# Design review: a minibinder for a hydrogenase maturation protease

Target, a hydrogenase maturation protease from Chitinibacteraceae, or possibly one domain of it: MSFTHDLAQIFSRPTQIVGIGNPLRSDDGVGCYIADTLAQQLPSGSPHAALNVEDVIENHVFALASGPAEHILLVDAISGSGQTPGSLVLGKLRELETGGGYSTHKLALSMAAQLLEQQGKQVYLLGISAHNIDFGLQMEPAIQDSAATVIDLLCQHAGRSH

Starting binder, 85 residues: HKLTKKEKKKKYKKLVKNLKPLVKRLAKFRGVEDDVIELMLEFIEEFSKASKEKQKKVLDKYLKKLPKRLKVFIEGIANFLAAFS

Here is the predicted structure of the unmutated complex.
Amino acid sequence: MSFTHDLAQIFSRPTQIVGIGNPLRSDDGVGCYIADTLAQQLPSGSPHAALNVEDVIENHVFALASGPAEHILLVDAISGSGQTPGSLVLGKLRELETGGGYSTHKLALSMAAQLLEQQGKQVYLLGISAHNIDFGLQMEPAIQDSAATVIDLLCQHAGRSH
Amino acid sequence: HKLTKKEKKKKYKKLVKNLKPLVKRLAKFRGVEDDVIELMLEFIEEFSKASKEKQKKVLDKYLKKLPKRLKVFIEGIANFLAAFS
Repeated sequence: MSFTHDLAQIFSRPTQIVGIGNPLRSDDGVGCYIADTLAQQLPSGSPHAALNVEDVIENHVFALASGPAEHILLVDAISGSGQTPGSLVLGKLRELETGGGYSTHKLALSMAAQLLEQQGKQVYLLGISAHNIDFGLQMEPAIQDSAATVIDLLCQHAGRSH
Repeated sequence: HKLTKKEKKKKYKKLVKNLKPLVKRLAKFRGVEDDVIELMLEFIEEFSKASKEKQKKVLDKYLKKLPKRLKVFIEGIANFLAAFS
């Protein structure tokens, strides 16, 4: 399935984009950056929304579980396979977890996803392969490029007329 | 198909039953001590059985007993349970 086709399917229902990460950890801030940017760019009255939860999804998961969105799109830095930095993956979180790798937040995401799924939400992950998660305020150029691409694609799909 | 009052109560009981182990795992992930986790589970049990009129009182009772760093987490649980009660 193409990446664009999968995004169109996700955004065919009300979707909450959830940015995850640590802005003080270089590339691990990419999900936060994408979510903050989208929260500013998505139109008023959209059935879709973006929220930056940083590294504390557990503080938000209960509101998300009782909220109006039918789909939850997690946006997070990932690691673990020999992927080129900035490479994108998209899929249902449960299916991607069979890969065995962990992001810095994967364990909390699995627990949060279980609650969301019990409340009938479909949980997806848009993962950006991160290289540098040392202390730092700037993302590597490849990650910045991928973030810009993701923002454009998500705005395109989430900003469409419904 | 409309749910009866009995069916809604049964669904809520199942929600509470499933919530407890998830809250326990999330709290352990955050490094919450076992005795504090037990108190959080007691909160869930008492809050879930409380009438809507008493829910705020139960929440306030447990917020006084629990570490302040857990306030947002506990209020999130309360709001979630209240939404489905």

The site comprised two largely helical stretches of the target. One held E58, N59, V61, F62, A65 and S66. The other ran from H105, in a loop, through L107, A108, M111, A112, Q114, L115, Q118 and Q119.

All structures, and all judgments of whether binding rose, fell or held, were computed rather than measured. Each step edited the best binder so far, called the parent sequence, and was compared with it. The starting binder could not be placed reliably on the target.

## Helices 1 and 4 and the two sides of the site

Step 1 introduced A83K, which had essentially no effect on predicted binding. In the variant, this lysine in binder helix 4 lay against target S66 and hydrogen-bonded to its backbone. That local contact brought no clear overall gain, and the edit was not kept.

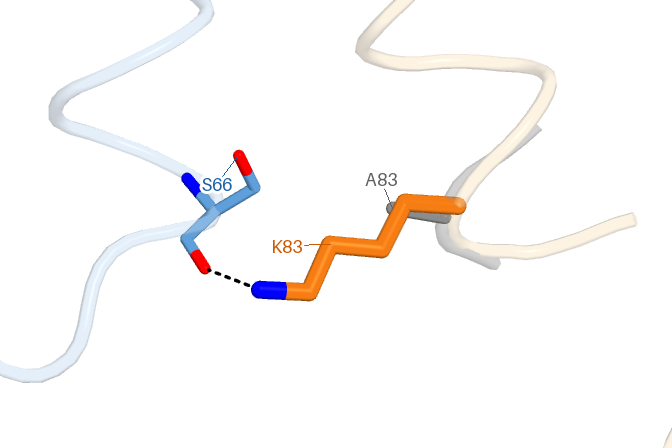
Binder edit A83K beside target S66, with the old side chain gray, the new one orange and target residues blue. Dashes in these pictures mark polar contacts in a single prediction; a bond that most other predictions lack is treated as absent in the text.

Step 2 was K20L+F73H, and this variant was predicted to bind worse. It replaced a charge in helix 1 with a hydrophobic group and made an aromatic ring in helix 4 more polar. Neither parent nor variant had a dependable placement, so contacts could not explain the decline. Both edits were dropped.

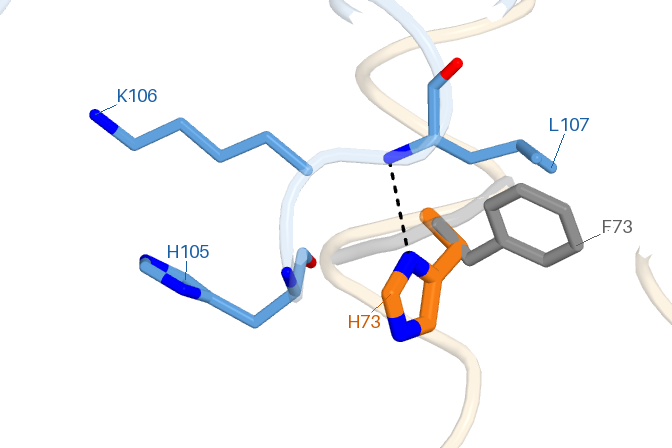
F73H with target H105, K106 and L107, the old binder laid onto the new pose.

Step 3 tried R25M+F29H; binding rose in the model. The binder now had a credible placement, with its M25 against target M111 and its H29 against L107, A108 and M111. Exchanging charged arginine for methionine plausibly suited this nonpolar patch, while histidine still offered a flat ring. Neither edit was tested alone, and the pair became part of the parent sequence.

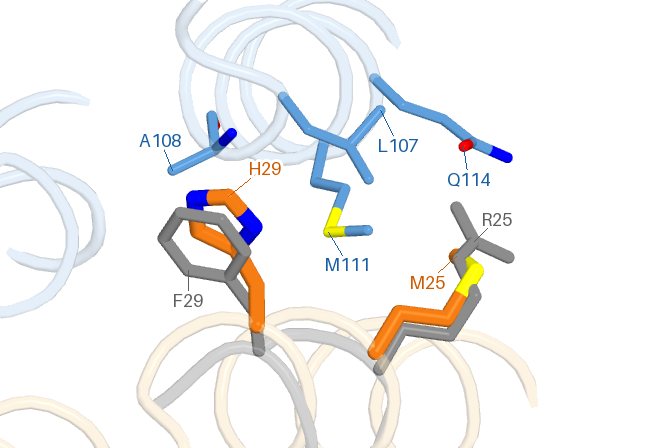
R25M+F29H with target L107, A108, M111 and Q114.

## The surface around F62 and M111

In step 4, H29Y+F73Y severely impaired predicted binding. In the parent, binder H29 had covered target L107, A108 and M111, and binder F73 had rested on E58 and F62. The variant lost its defined placement. Tyrosine may have been too large at 29, or its hydroxyl awkward to bury at 73, and the pair was discarded.

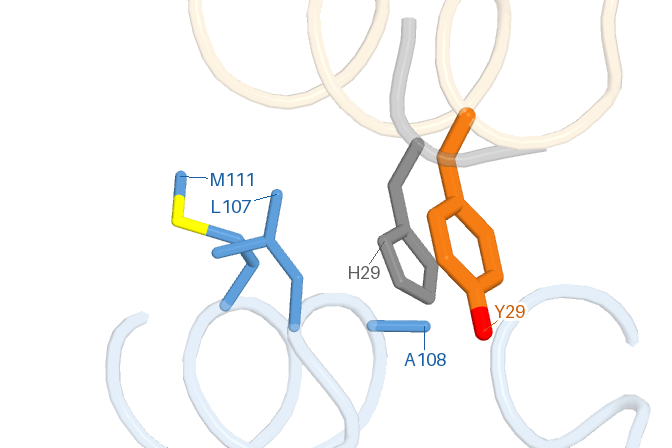
H29Y with target L107, A108 and M111.

Step 5 gave the L26Y+F73E variant, which was modelled to bind far worse. Binder L26 had sat against target A108 and M111, where tyrosine may have lacked room. Glutamate at 73 would have removed the ring beside F62 and brought a negative charge near target E58. Either could explain why no reliable complex emerged, and neither was retained.

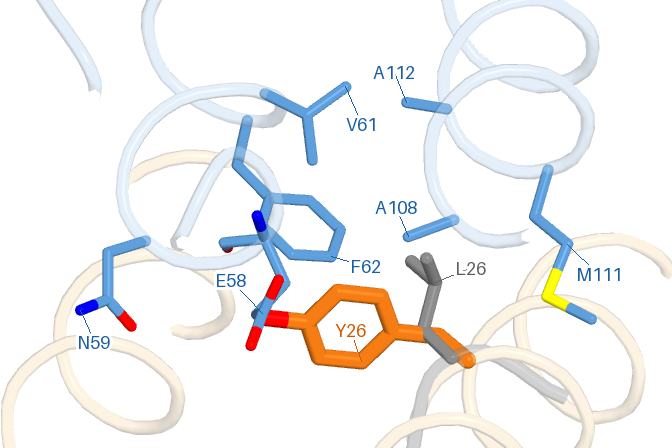
L26Y with target E58, N59, V61, F62, A108, M111 and A112, the variant laid onto the earlier design's pose.

Step 6 tried L26N+V72H; computed binding dropped steeply. The parent's L26 had met target A108 and M111, and its V72 had met N59, but the variant could not be positioned with confidence. Asparagine is close to leucine in size, yet its amide needs hydrogen-bond partners that a nonpolar patch seldom supplies. The histidine's share was unknown, and the parent stood.

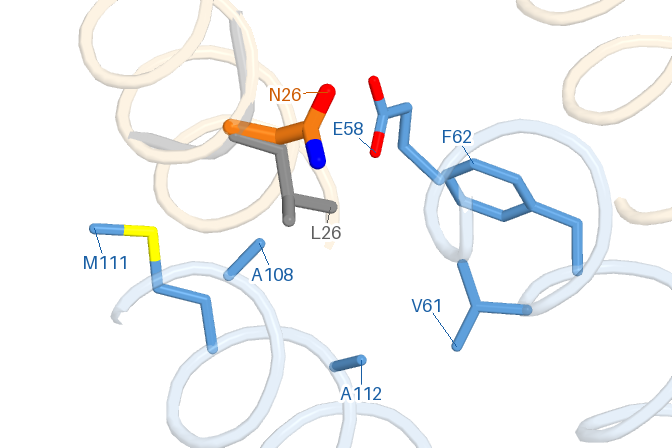
L26N with target E58, V61, F62, A108, M111 and A112, the variant laid onto the earlier design's pose.

Introduced in step 7, L22M+F80K greatly weakened predicted binding. Binder L22 had leaned on target Q114 and L115, while binder F80 had spanned F62, A65 and Q119. The variant's placement was uncertain. Putting a charge where a ring had covered hydrophobic surface seemed the likelier cause, although the milder methionine edit could not be cleared. Both were set aside.

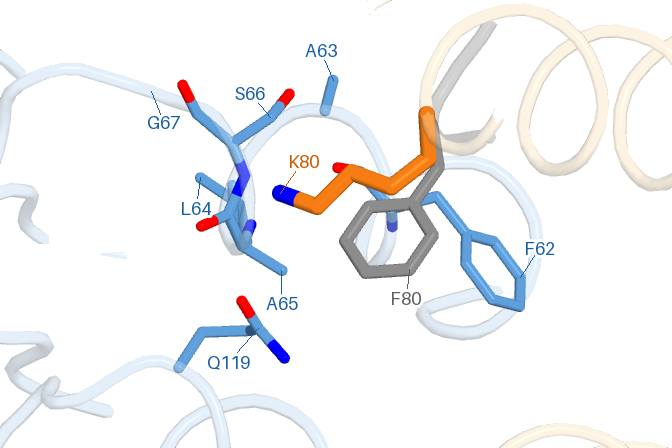
F80K with target F62, A63, L64, A65, S66, G67 and Q119, the variant laid onto the earlier design's pose.

The step 8 variant, L19E, was expected to bind much worse. L19, in binder helix 1, had lain against target F62, and this edit alone left the binder without a reliable docking position. A carboxylate is costly to remove from water, and a phenyl ring offers little compensation, which suggested a need for a nonpolar residue here. Leucine stayed.

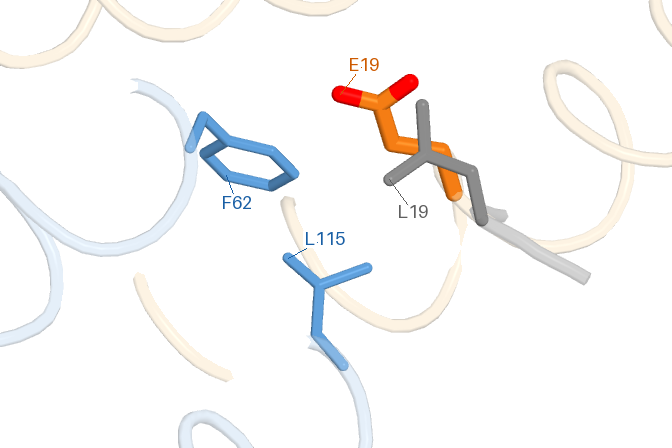
L19E with target F62 and L115.

Step 9 tried F73G; binding fell sharply in the model. Glycine removed the side chain that had touched target E58 and F62, and the placement became unreliable. It may also have destabilized helix 4, since glycine favors a flexible backbone. This isolated edit showed that position 73 mattered, consistent with the earlier losses in pairs that replaced it. F73 was retained.

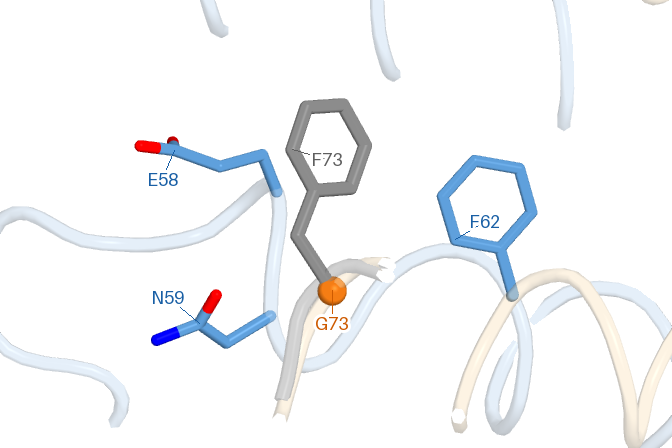
F73G with target E58, N59 and F62, the variant laid onto the earlier design's pose.

In step 10, G76Y+F80I strongly impaired modelled binding. Binder G76 had only grazed target F62, while F80 had contacted F62, A65 and Q119. The variant had no trustworthy placement. A glycine so close to the target may have left no space for tyrosine, and isoleucine may not have matched the reach of the ring at 80. Neither edit went forward.

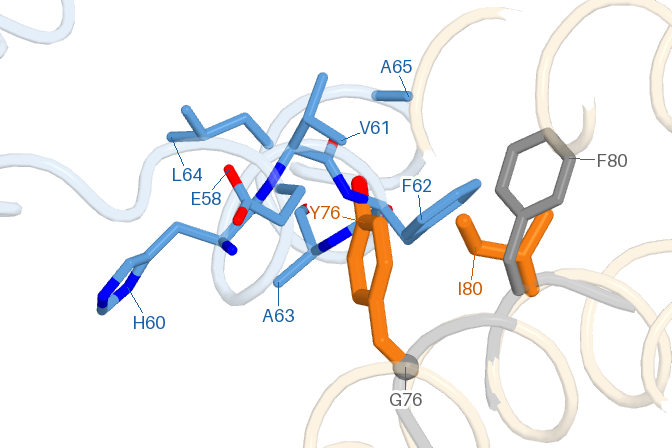
G76Y+F80I with target E58, H60, V61, F62, A63, L64 and A65, the variant laid onto the earlier design's pose.

Step 11 produced L22Y+V72I, predicted to bind far worse. The parent's contacts, L22 with target Q114 and L115 and V72 with N59, gave way to an unresolved complex. Isoleucine added just one carbon, so the bulky tyrosine against the target helix was the more obvious suspect, though the two were not separated. The parent was unchanged.

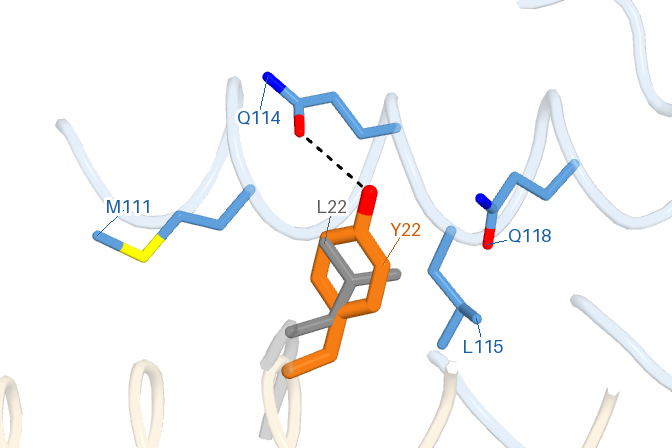
L22Y with target M111, Q114, L115 and Q118.

## The edges near N59, S66 and Q119

Step 12 tried R30K+F84R; computed binding held about steady. Binder R30 had formed a salt bridge with target E58 and a hydrogen bond to N59. Lysine lost both, but still touched E58 and hydrogen-bonded to the backbone of D55. At 84, phenylalanine had rested on S66, whereas arginine hydrogen-bonded to S66, Q119 and the backbone of A65. Binder V23 also lost contact with F62. Gains and losses may have cancelled, and the pair was not adopted.

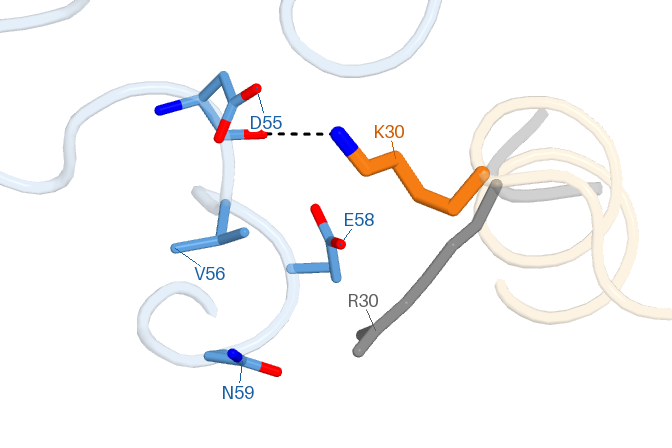
R30K with target D55, V56, E58 and N59.

When introduced in step 13, L15I+F80L caused a large loss of predicted binding, and no dependable complex remained. Binder L15 had only brushed target Q119, whereas F80 had covered F62, A65 and Q119. Lysine, isoleucine and leucine at 80 had now all accompanied steep declines. This suggested that hydrophobicity could not substitute for the ring's shape, though each came with another edit. The pair was rejected.

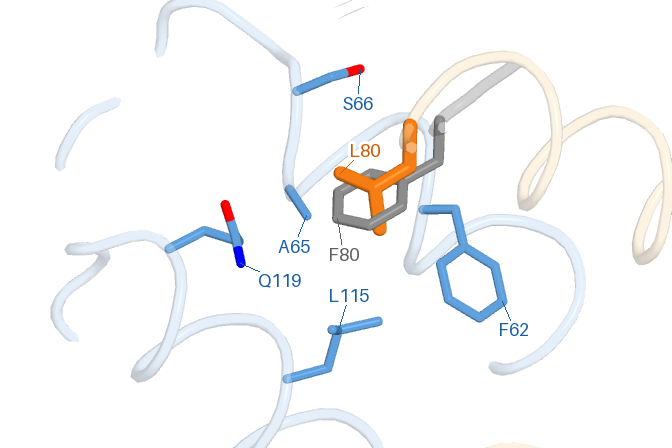
F80L with target F62, A65, S66, L115 and Q119.

The step 14 variant, A83S, was modelled to bind better. Serine, like alanine, made only slight contact with target S66. Elsewhere, binder F80 gained contact with L115, while H29 lost M111 and F84 lost S66. A small shift in the binder's seating may have helped, but the contacts gave no clear explanation. S83 was carried forward.

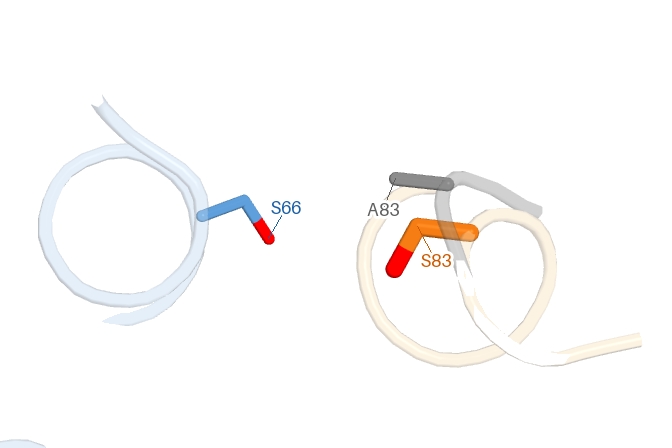
A83S beside target S66.

Step 15 tried V72K; predicted binding rose. Both side chains lay against target N59, with no new hydrogen bond or salt bridge to explain the gain. Lysine favors helices more than valine, isoleucine or histidine does, and its charge may have suited the neighborhood of acidic E58, but these were only inferences. K72 joined the parent sequence.

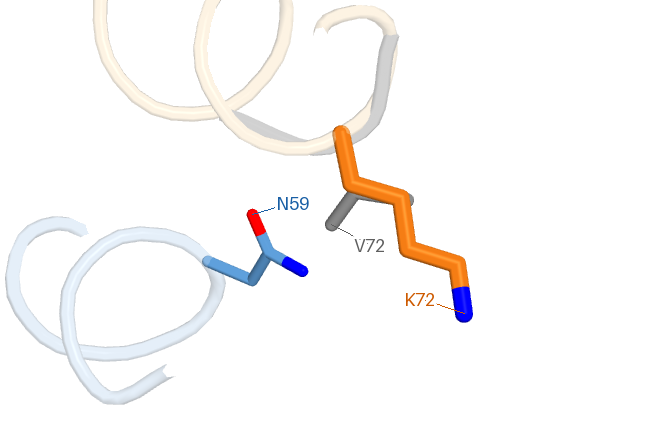
V72K beside target N59.

## Helix 1 and the M111 face

In step 16, L22I+L26M improved computed binding. Binder I22 kept leucine's contacts with target Q114 and L115 and added M111. Binder L26 had by then touched E58, A108 and M111; methionine kept these and also reached V61 and F62. Its flexible, nonpolar chain probably fitted between the two target stretches in a way that bulky tyrosine and polar asparagine could not. The credit belonged to the pair, and both edits were kept.

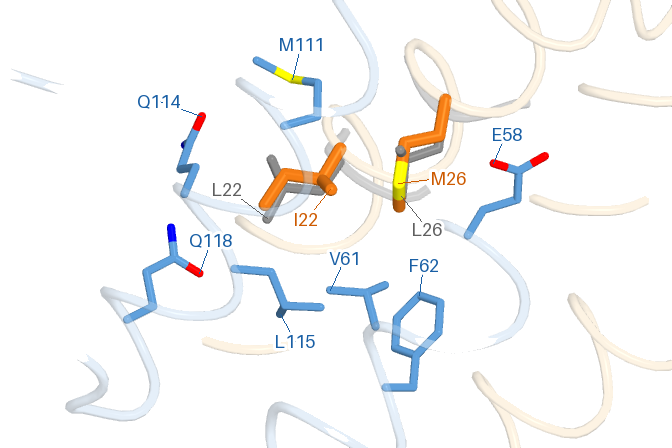
L22I+L26M with target E58, V61, F62, M111, Q114, L115 and Q118.

## Helix 2 and the end of helix 4

Step 17 gave the D35K variant, expected to bind about the same. Neither residue at this position in binder helix 2 made a persistent contact with the target, which probably explained why reversing the charge mattered so little. D35 stayed.

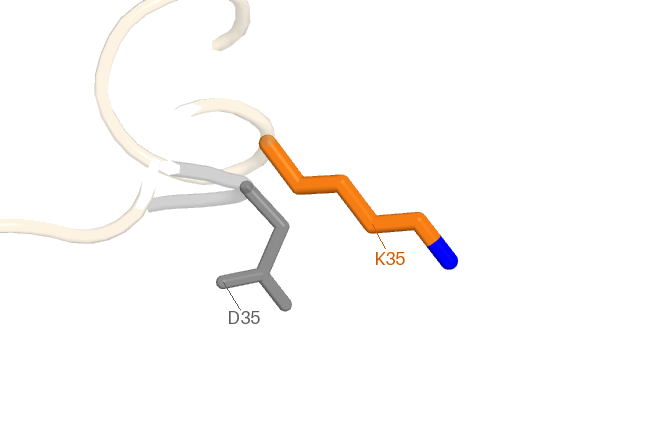
D35K, with no target residue close enough to be drawn.

Step 18 tried S83K+F84M; binding rose in the model. Binder S83 had only skimmed target S66, whereas lysine lay against it and hydrogen-bonded to its backbone. F84 had made marginal contact with Q119, and methionine instead settled on S66. Binder V23 gained contact with F62, and F80 with S66. K83 had made the same contacts without clear benefit in step 1, so the gain may have depended on M84 or on the interface built since. Both edits were retained.

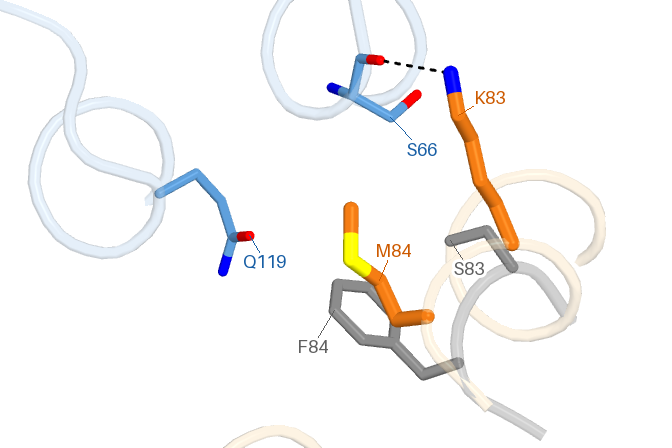
S83K+F84M with target S66 and Q119.

## The assembled interface

The best design carried L22I+R25M+L26M+F29H+V72K+A83K+F84M. It was predicted to bind far better than the start, with a confidently modelled interface.

Final binder: HKLTKKEKKKKYKKLVKNLKPIVKMMAKHRGVEDDVIELMLEFIEEFSKASKEKQKKVLDKYLKKLPKRLKKFIEGIANFLAKMS

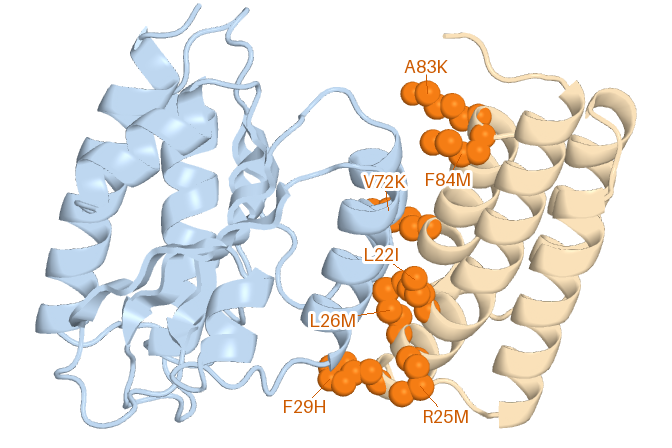
The whole final complex, target pale blue and binder pale orange, with side chains that differ from the start as orange spheres.

## What the target wants

The predictions favored a nonpolar cover over target F62, supplied by binder L19, V23 and M26 from helix 1 and F73, I77 and F80 from helix 4. Single edits supported a hydrophobic residue at 19 and a substantial side chain at 73. Paired edits pointed to phenylalanine at both 73 and 80.

On the other side of the site, the models favored moderately sized aliphatic groups: binder I22, M25 and M26 around target M111, with I22 also reaching Q114 and L115. The compact ring of binder H29 lay against L107 and A108.

At the edges, the favored design placed binder R30 in a salt bridge with target E58 and a hydrogen bond with N59, K72 beside N59, and K83 and M84 at S66. Positions 30 and 84 tolerated a joint change, and 35 tolerated a charge reversal.

The predictions argued most directly against an acid at binder position 19 and glycine at 73. With less certainty, because the edits came in pairs, they also disfavored tyrosine at 22, 26, 29 or 76, asparagine at 26, and the replacement of either phenylalanine beside target F62.